# Fitting a helical minibinder to a putative thioesterase domain

The starting design is a 78-residue minibinder that lays its second and third helices against a mostly helical patch on its target, a Flavobacteriales protein containing a putative thioesterase domain.

Target sequence: MKFLKYNLFLLRKLPAAYFCGARMRSLDSDQCEIKITLNWFNKNPFKSMFWAAQGMAAELTTGLMITDKIKKSGYDISMLLISNSSNYFKKATGTIIFNCSQGNKIDDMIEKLINLKTPQKIVLSSTGINRQNVTVSKFTFEWSLKIREK

Starting binder sequence: NEEEARKIAKELLKLIQELIKELRENVKDKKMGKEAAKELEIVTKDLLKYLGDNPEFVAVIFAMLVPVIKDIIRELNQ

The two are predicted to dock like this:
Amino acid sequence: MKFLKYNLFLLRKLPAAYFCGARMRSLDSDQCEIKITLNWFNKNPFKSMFWAAQGMAAELTTGLMITDKIKKSGYDISMLLISNSSNYFKKATGTIIFNCSQGNKIDDMIEKLINLKTPQKIVLSSTGINRQNVTVSKFTFEWSLKIREK
Amino acid sequence: NEEEARKIAKELLKLIQELIKELRENVKDKKMGKEAAKELEIVTKDLLKYLGDNPEFVAVIFAMLVPVIKDIIRELNQ
């Protein structure tokens, strides 16, 4: 379908996320949404989604935007996830949509990186909502970006 | 045992190769079918690197790939 190419990319490059059921729902310069549905493979013993499966989907909403923006910059920039944290408010059942809408914050950080040439850190958040529009979890990810030396 | 797992993985590989051929040649969306077939060939080739040391892993993942490929074929024929 519309996102088959991105989902095949996940299968090839991020198979753990793909087989846990993470799928691209939307991606533009401002935001990224990853869909993940509770299934036999990503469940915990309590009939809900394992925290790490949620984490993989949440992380992709931030990492995919950074990857896209690095590519568009034309600079040889490395990225490294250096920390994360999470909170869980409801059991994750059914389909969960994870969203990060901080594309502008990533743009500002990349501009600063290119201008200053010093490593930059950014903290991004991703929120998971269920079909009833209830927040089930929230993740934060700290990324470090730097221009690679030749 | 490992020898039995290798046999299962090889049987699943034959099915996967037939499904990839169907994607390449026999779906309505011919452009996406060829592209998906190319990507799935890469995935399959990468997984075969583990057949010697991890045949149970390969067999399990190949078993999981069969319904994935069948779903893609269905989607590309709509």

Binder helix 2 mixes charge with packing. E35 and E39 form salt bridges with target K5 and R12, respectively, while M32, I42 and V43 lie along target L4, L11 and R12. Helix 3 offers a hydrophobic face: I61 and M64 meet target F19, L65 meets target L11, V68 meets target Y18, and I72 and L76 cover target L4.

All structures and binding effects described here are computed, not measured. Each round mutates the parent, meaning the best binder so far, and residues belong to the binder unless marked as the target's.

## The target's aromatic patch and K5

Round 1 makes V68I, and predicted affinity is essentially unchanged. Isoleucine adds a methyl group, keeps valine's contact with target Y18 and also reaches target F19. The wider contact brings no clear benefit, so the parent keeps valine.

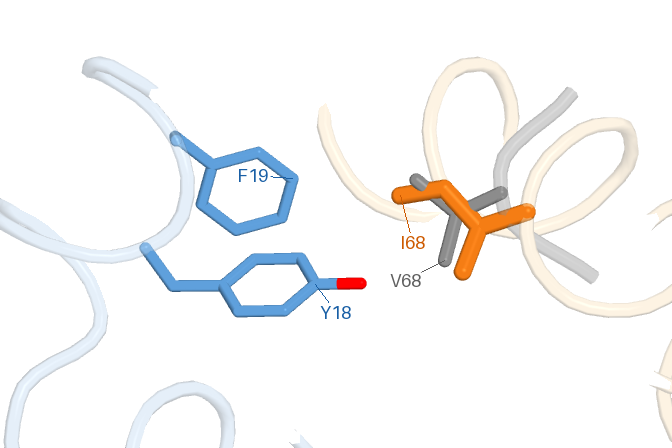
V68I beside target Y18 and F19, with the old side chain in gray, the new one in orange and target residues in blue. Dashes in these pictures mark polar contacts in a single prediction; some don't hold up in repeat predictions, and the text doesn't count them.

With E35Y in round 2, predicted affinity rises. Tyrosine gives up the salt bridge to target K5 but still lies against that lysine and extends to target L8. Covering these aliphatic surfaces with a ring is probably worth more than the charge pair. This variant becomes the parent.

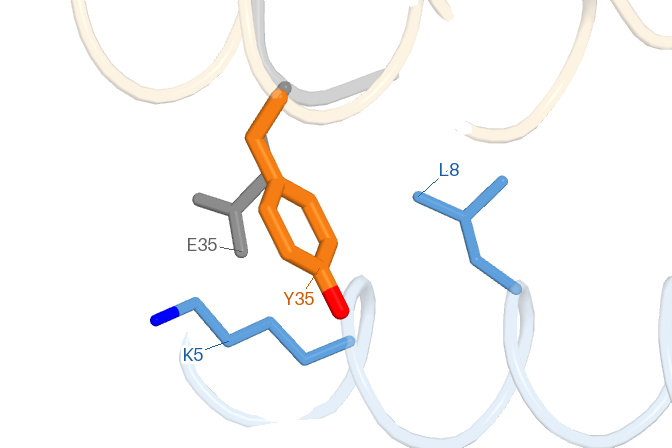
E35Y beside target K5 and L8.

## The target's leucine strip

Round 3 combines L40V, I42L, M64S and L65W. Predicted affinity falls sharply, and the binder can no longer be placed reliably. In the parent, M64 rests on target F19 and F41, and L65 on target L11. Serine may leave a gap and tryptophan may crowd its site, but neither effect is isolated.

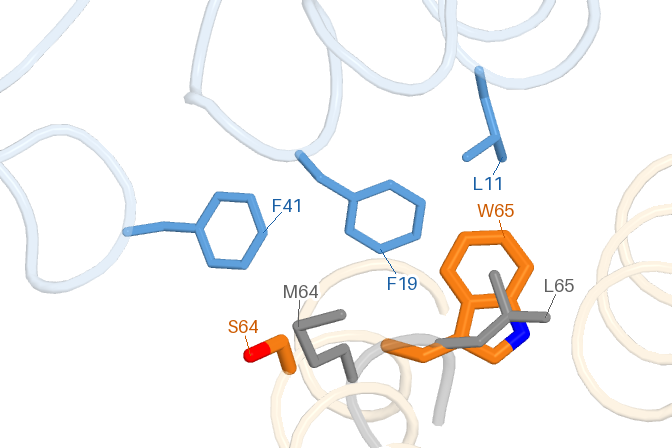
L65W and M64S with target L11, F19 and F41.

L40R and I72L, in round 4, lower predicted affinity steeply and leave the binding geometry uncertain. The parent's L40 only grazes target L11, while I72 sits against target L4. A charge beside this nonpolar strip could be costly, as could the altered branching at position 72.

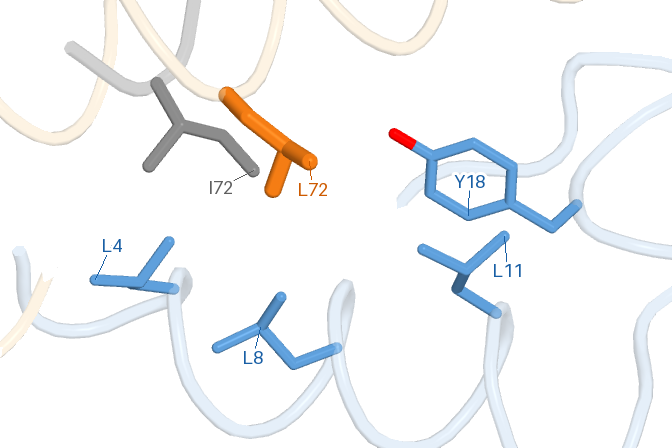
I72L with target L4, L8, L11 and Y18.

Round 5 introduces K30P, Y35E, L47I and V68T, and predicted affinity falls. Position 35 loses its hold on target K5 and L8, whereas T68 still meets target Y18. Positions 30 and 47 make no lasting target contact before or after. Given round 2, removing the tyrosine probably contributes.

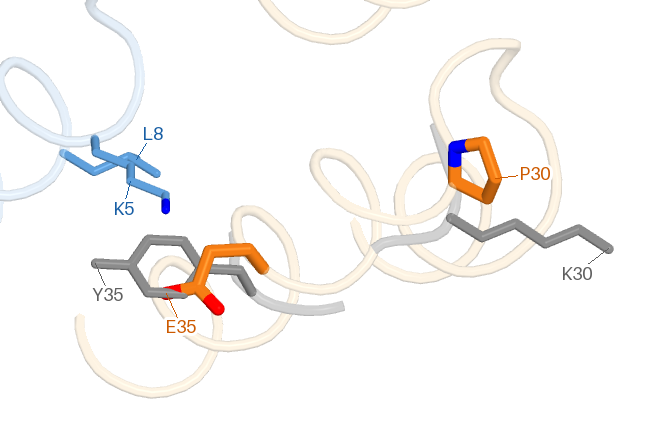
Y35E and K30P, shown with target K5 and L8.

Round 6 tests Y35W alone: predicted affinity falls. Tryptophan touches target K5 and L8 just as tyrosine does, so the contacts do not explain the loss. A larger aromatic ring is not automatically a better one, and Y35 stays.

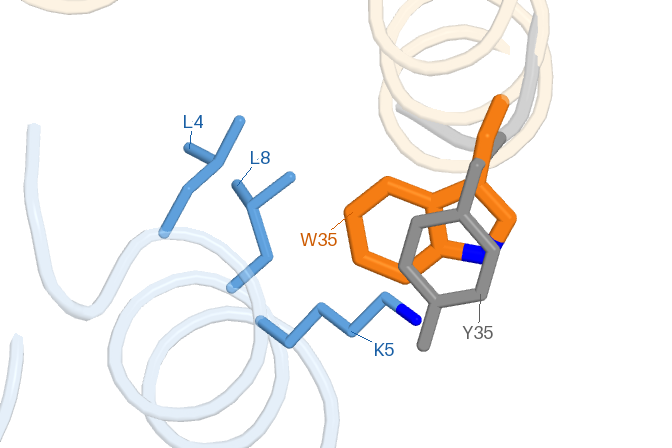
Y35W with target L4, K5 and L8.

## From target F19 across to R12

In round 7, D46E accompanies V68I, and predicted affinity rises. I68 again spans target Y18 and F19, and L76 gains contact with target M1. Neither acid at position 46 engages the target steadily. Since V68I alone was neutral in an earlier parent, glutamate may contribute, perhaps through its greater helix propensity. Both mutations are carried forward.

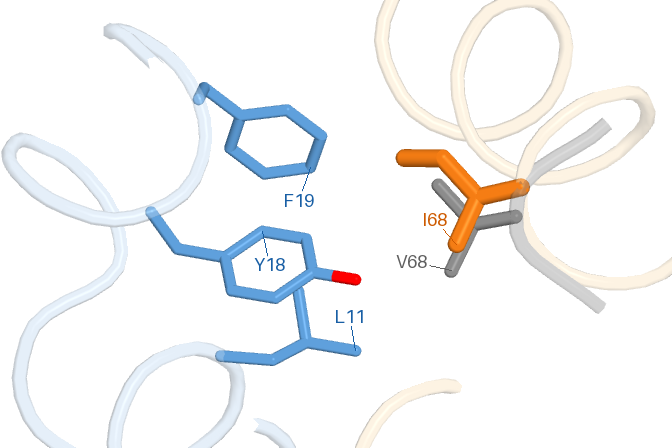
V68I with target L11, Y18 and F19.

Round 8 pairs E39P with E46M, producing a large fall in predicted affinity. P39 touches target L8 and R12 but cannot keep the salt bridge, and M46 makes no stable target contact. L40 now presses on target L11, while L65 trades that leucine for target F19. The lost charges and proline's tendency to distort a helix are both plausible causes.

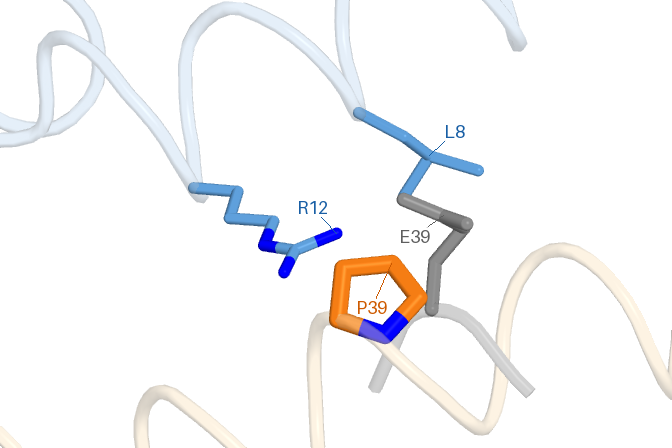
E39P beside target L8 and R12.

Y35Q, V43I, I61L and M64V make up round 9. Predicted affinity falls far below the parent's, and no dependable complex emerges. The mutations remove the ring lying on target K5 and L8 and reshape side chains facing target R12 and F19. With both helices altered, no single cause can be assigned.

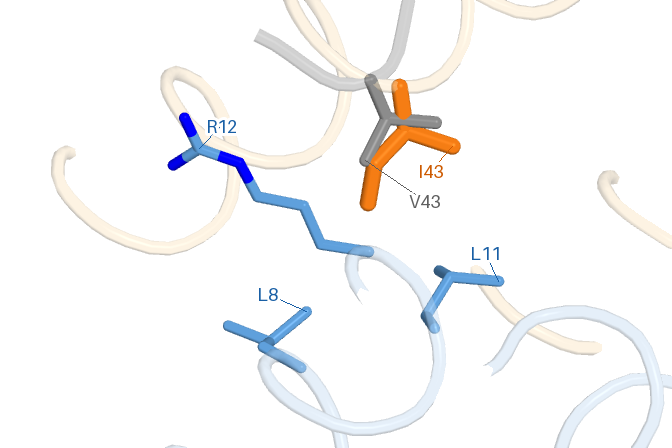
V43I with target L8, L11 and R12.

## The target's N-terminal stretch

When round 10 applies Y35Q and L40G, predicted affinity drops heavily, with no well-defined binding arrangement. Besides losing the tyrosine's packing, the binder loses a leucine at the edge of target L8 and L11. Glycine is flexible and favors helices poorly, so it may also loosen helix 2.

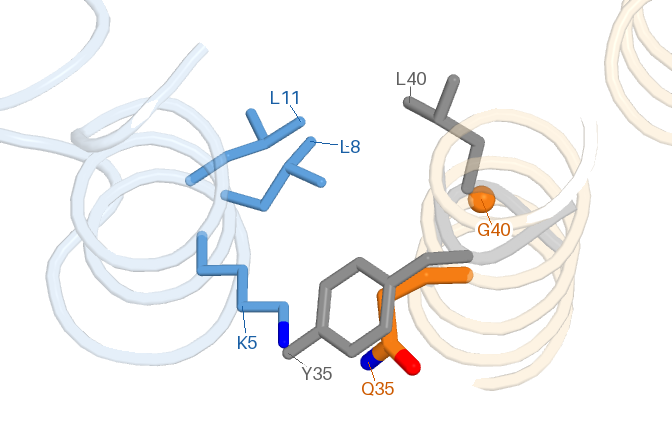
Y35Q and L40G with target K5, L8 and L11.

Round 11 brings A36G and E75L, and predicted affinity falls. Position 36 only brushes target L8 with either residue. L75, although more hydrophobic, makes less contact with target M1 than E75 does. Reduced helix stability from the glycine is one possible explanation.

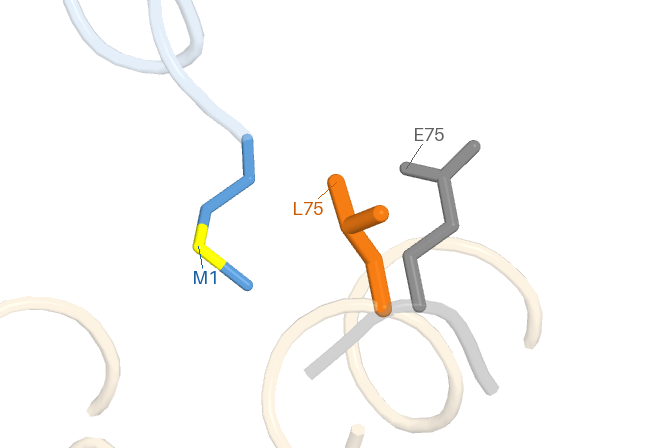
E75L beside target M1.

The round 12 mutations, L40H, E46R, L65I and E75Q, send predicted affinity sharply down, and the new contacts cannot be read with confidence. L40 and L65 both lie near target L11 in the parent, so a polar ring and a β-branched side chain may disturb that region together. Reversing the charge at position 46 could add to the cost.

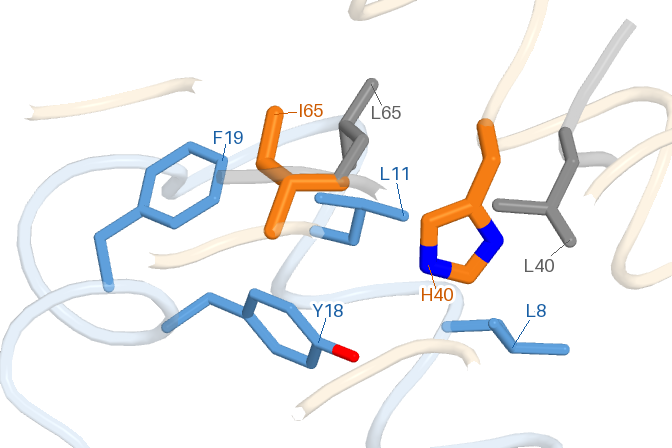
L40H and L65I with target L8, L11, Y18 and F19.

After E39N, L40I, I42L and L76R in round 13, predicted affinity is lower. N39 touches target L8 and R12 without forming a salt bridge, and R76 keeps target L4 but loses target M1. L42 still meets target R12, and I40 remains marginal. As in round 8, packing at position 39 may be a poor substitute for charge.

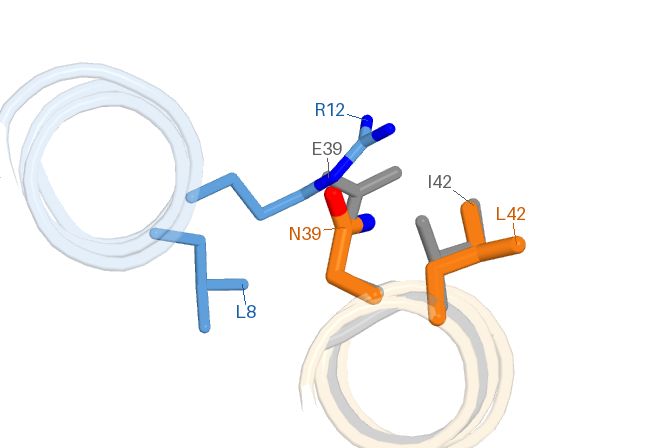
E39N and I42L beside target L8 and R12.

## Around target Y18

Round 14 installs I42K and I68R, and predicted affinity holds about level. K42 lies against target R12, while R68 keeps target Y18, loses target F19 and approaches target R23. Both mutations thus bring positive charges together. New packing of E39 on target R12 and M64 on target F41 may compensate. The parent is retained.

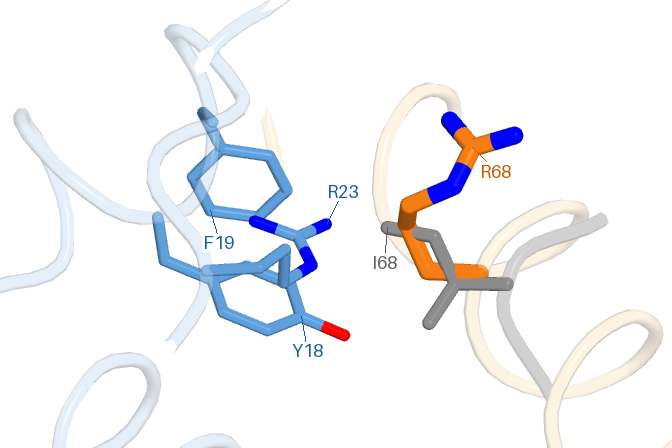
I68R with target Y18, F19 and R23.

With L40F and I68T in round 15, predicted affinity falls. Phenylalanine settles against target L8 and L11, which leucine only skims, while threonine keeps target Y18 but loses target F19. That lost contact was tolerated in round 14, so it is an incomplete explanation, and the bulk of F40 may matter too.

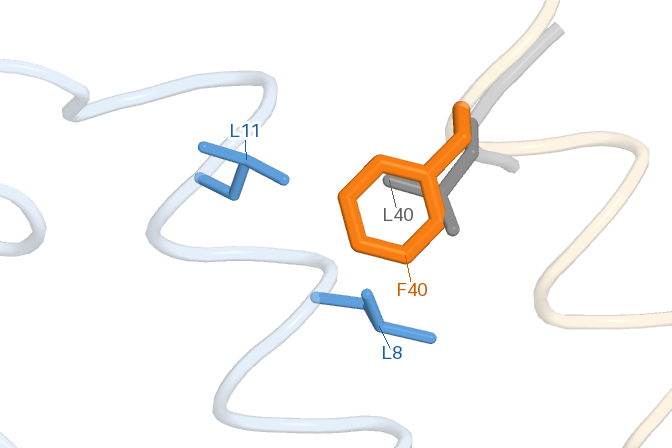
L40F beside target L8 and L11.

## Target R12 and the neighboring hydrophobic surface

Round 16 combines V43I, L47V, K49E and E75Q, and predicted affinity rises. I43 keeps target R12 and adds target L11, and E46 now forms a salt bridge with that arginine. These gains may outweigh weaker contact between Q75 and target M1 and the loss of I61 from target F19. Positions 47 and 49 remain without steady target partners. All four mutations enter the parent, their individual contributions unresolved.

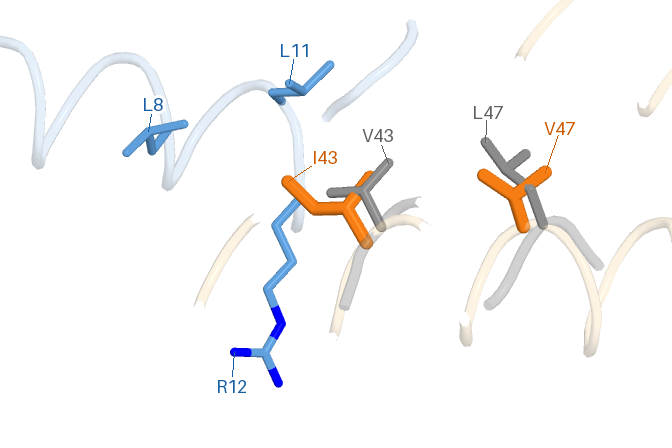
V43I and L47V, shown with target L8, L11 and R12.

E39R and I43F follow in round 17, where predicted affinity plunges and the binder has no convincing placement. Arginine replaces an acidic partner of target R12 with a like charge, and phenylalanine may be too large for the space beside target L11. Either could account for the result.

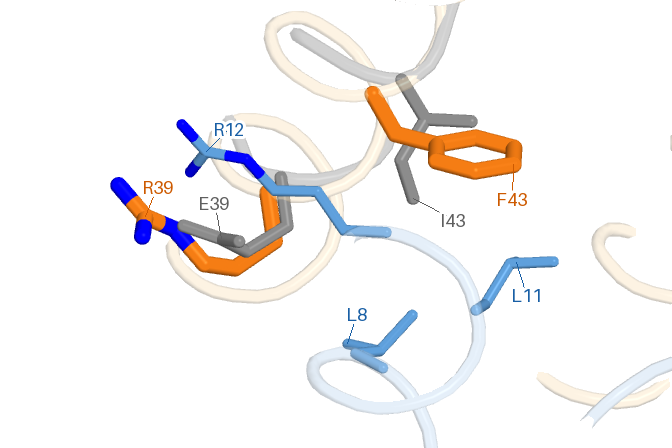
I43F and E39R, laid onto the parent's pose, with target L8, L11 and R12.

Round 18 makes E46D and M64Q, which lower predicted affinity. Aspartate keeps the charge but is one methylene shorter, and its salt bridge to target R12 does not form. Glutamine loses target F41 and scarcely reaches target F19. The result suggests that reach at position 46, nonpolar character at position 64, or both are useful.

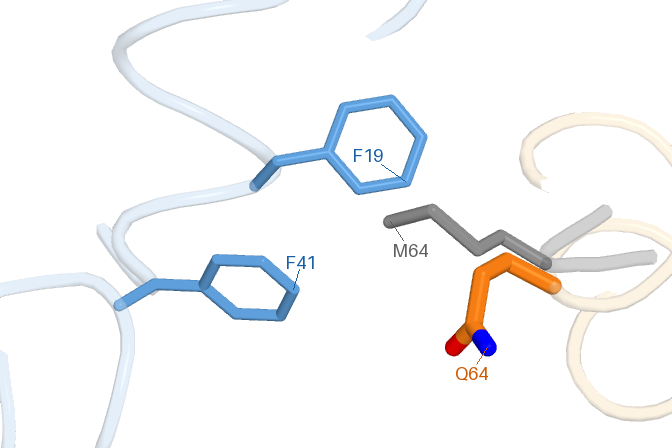
M64Q beside target F19 and F41.

In round 19, I42N and P67K raise predicted affinity. N42 stays against target R12, E46 adds packing to its salt bridge there, and I68 gains target L11. K67 has no persistent target contact, but replacing a proline restores a backbone NH and may let helix 3 settle better. The two effects are not separated, and both mutations are kept.

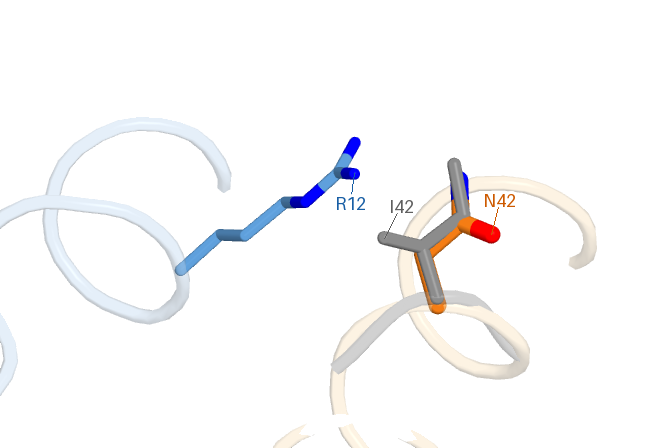
I42N beside target R12.

## The interface as a whole

The round 19 design is the best overall, with predicted affinity far above that of the start and a confidently modelled interface. It carries E35Y, I42N, V43I, D46E, L47V, K49E, P67K, V68I and E75Q.

Final binder sequence: NEEEARKIAKELLKLIQELIKELRENVKDKKMGKYAAKELENITKEVLEYLGDNPEFVAVIFAMLVKIIKDIIRQLNQ

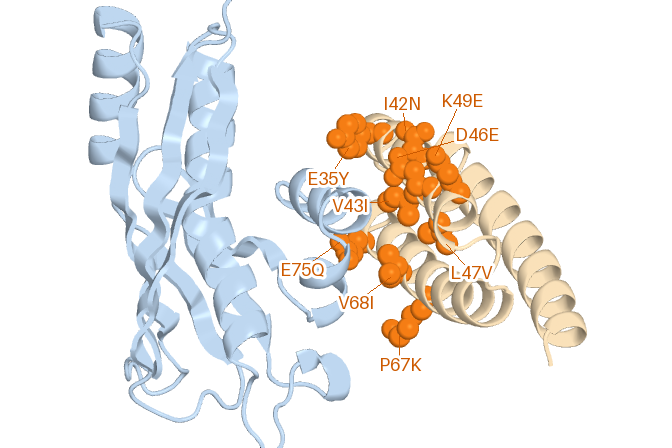
The final complex, with the target in pale blue, the binder in pale orange and side chains that differ from the start as orange spheres.

The predictions favor a hydrophobic face bordered by acids that reach target R12. On helix 2, this means glutamates at 39 and 46, isoleucine at 43 against target L11, and tyrosine at 35 across target K5 and L8. The tyrosine has the most direct support, outperforming both glutamate and tryptophan in single mutations. Position 42 can be polar.

Elsewhere the favored side chains are nonpolar and of moderate size: M64 on target F19 and F41, L65 on target L11, I68 between target L11, Y18 and F19, and M32, I72 and L76 around target L4. Leucine is also the safest choice at 40, beside target L8, since every variant replacing it has lower predicted affinity.

The predictions argue against removing the negative charge at 39, placing small or polar residues at 64, and introducing glycine or proline into the contacting stretch of helix 2. Like the preference at position 40, these cautions come from combined mutations, so they mark risks rather than established effects of single residues.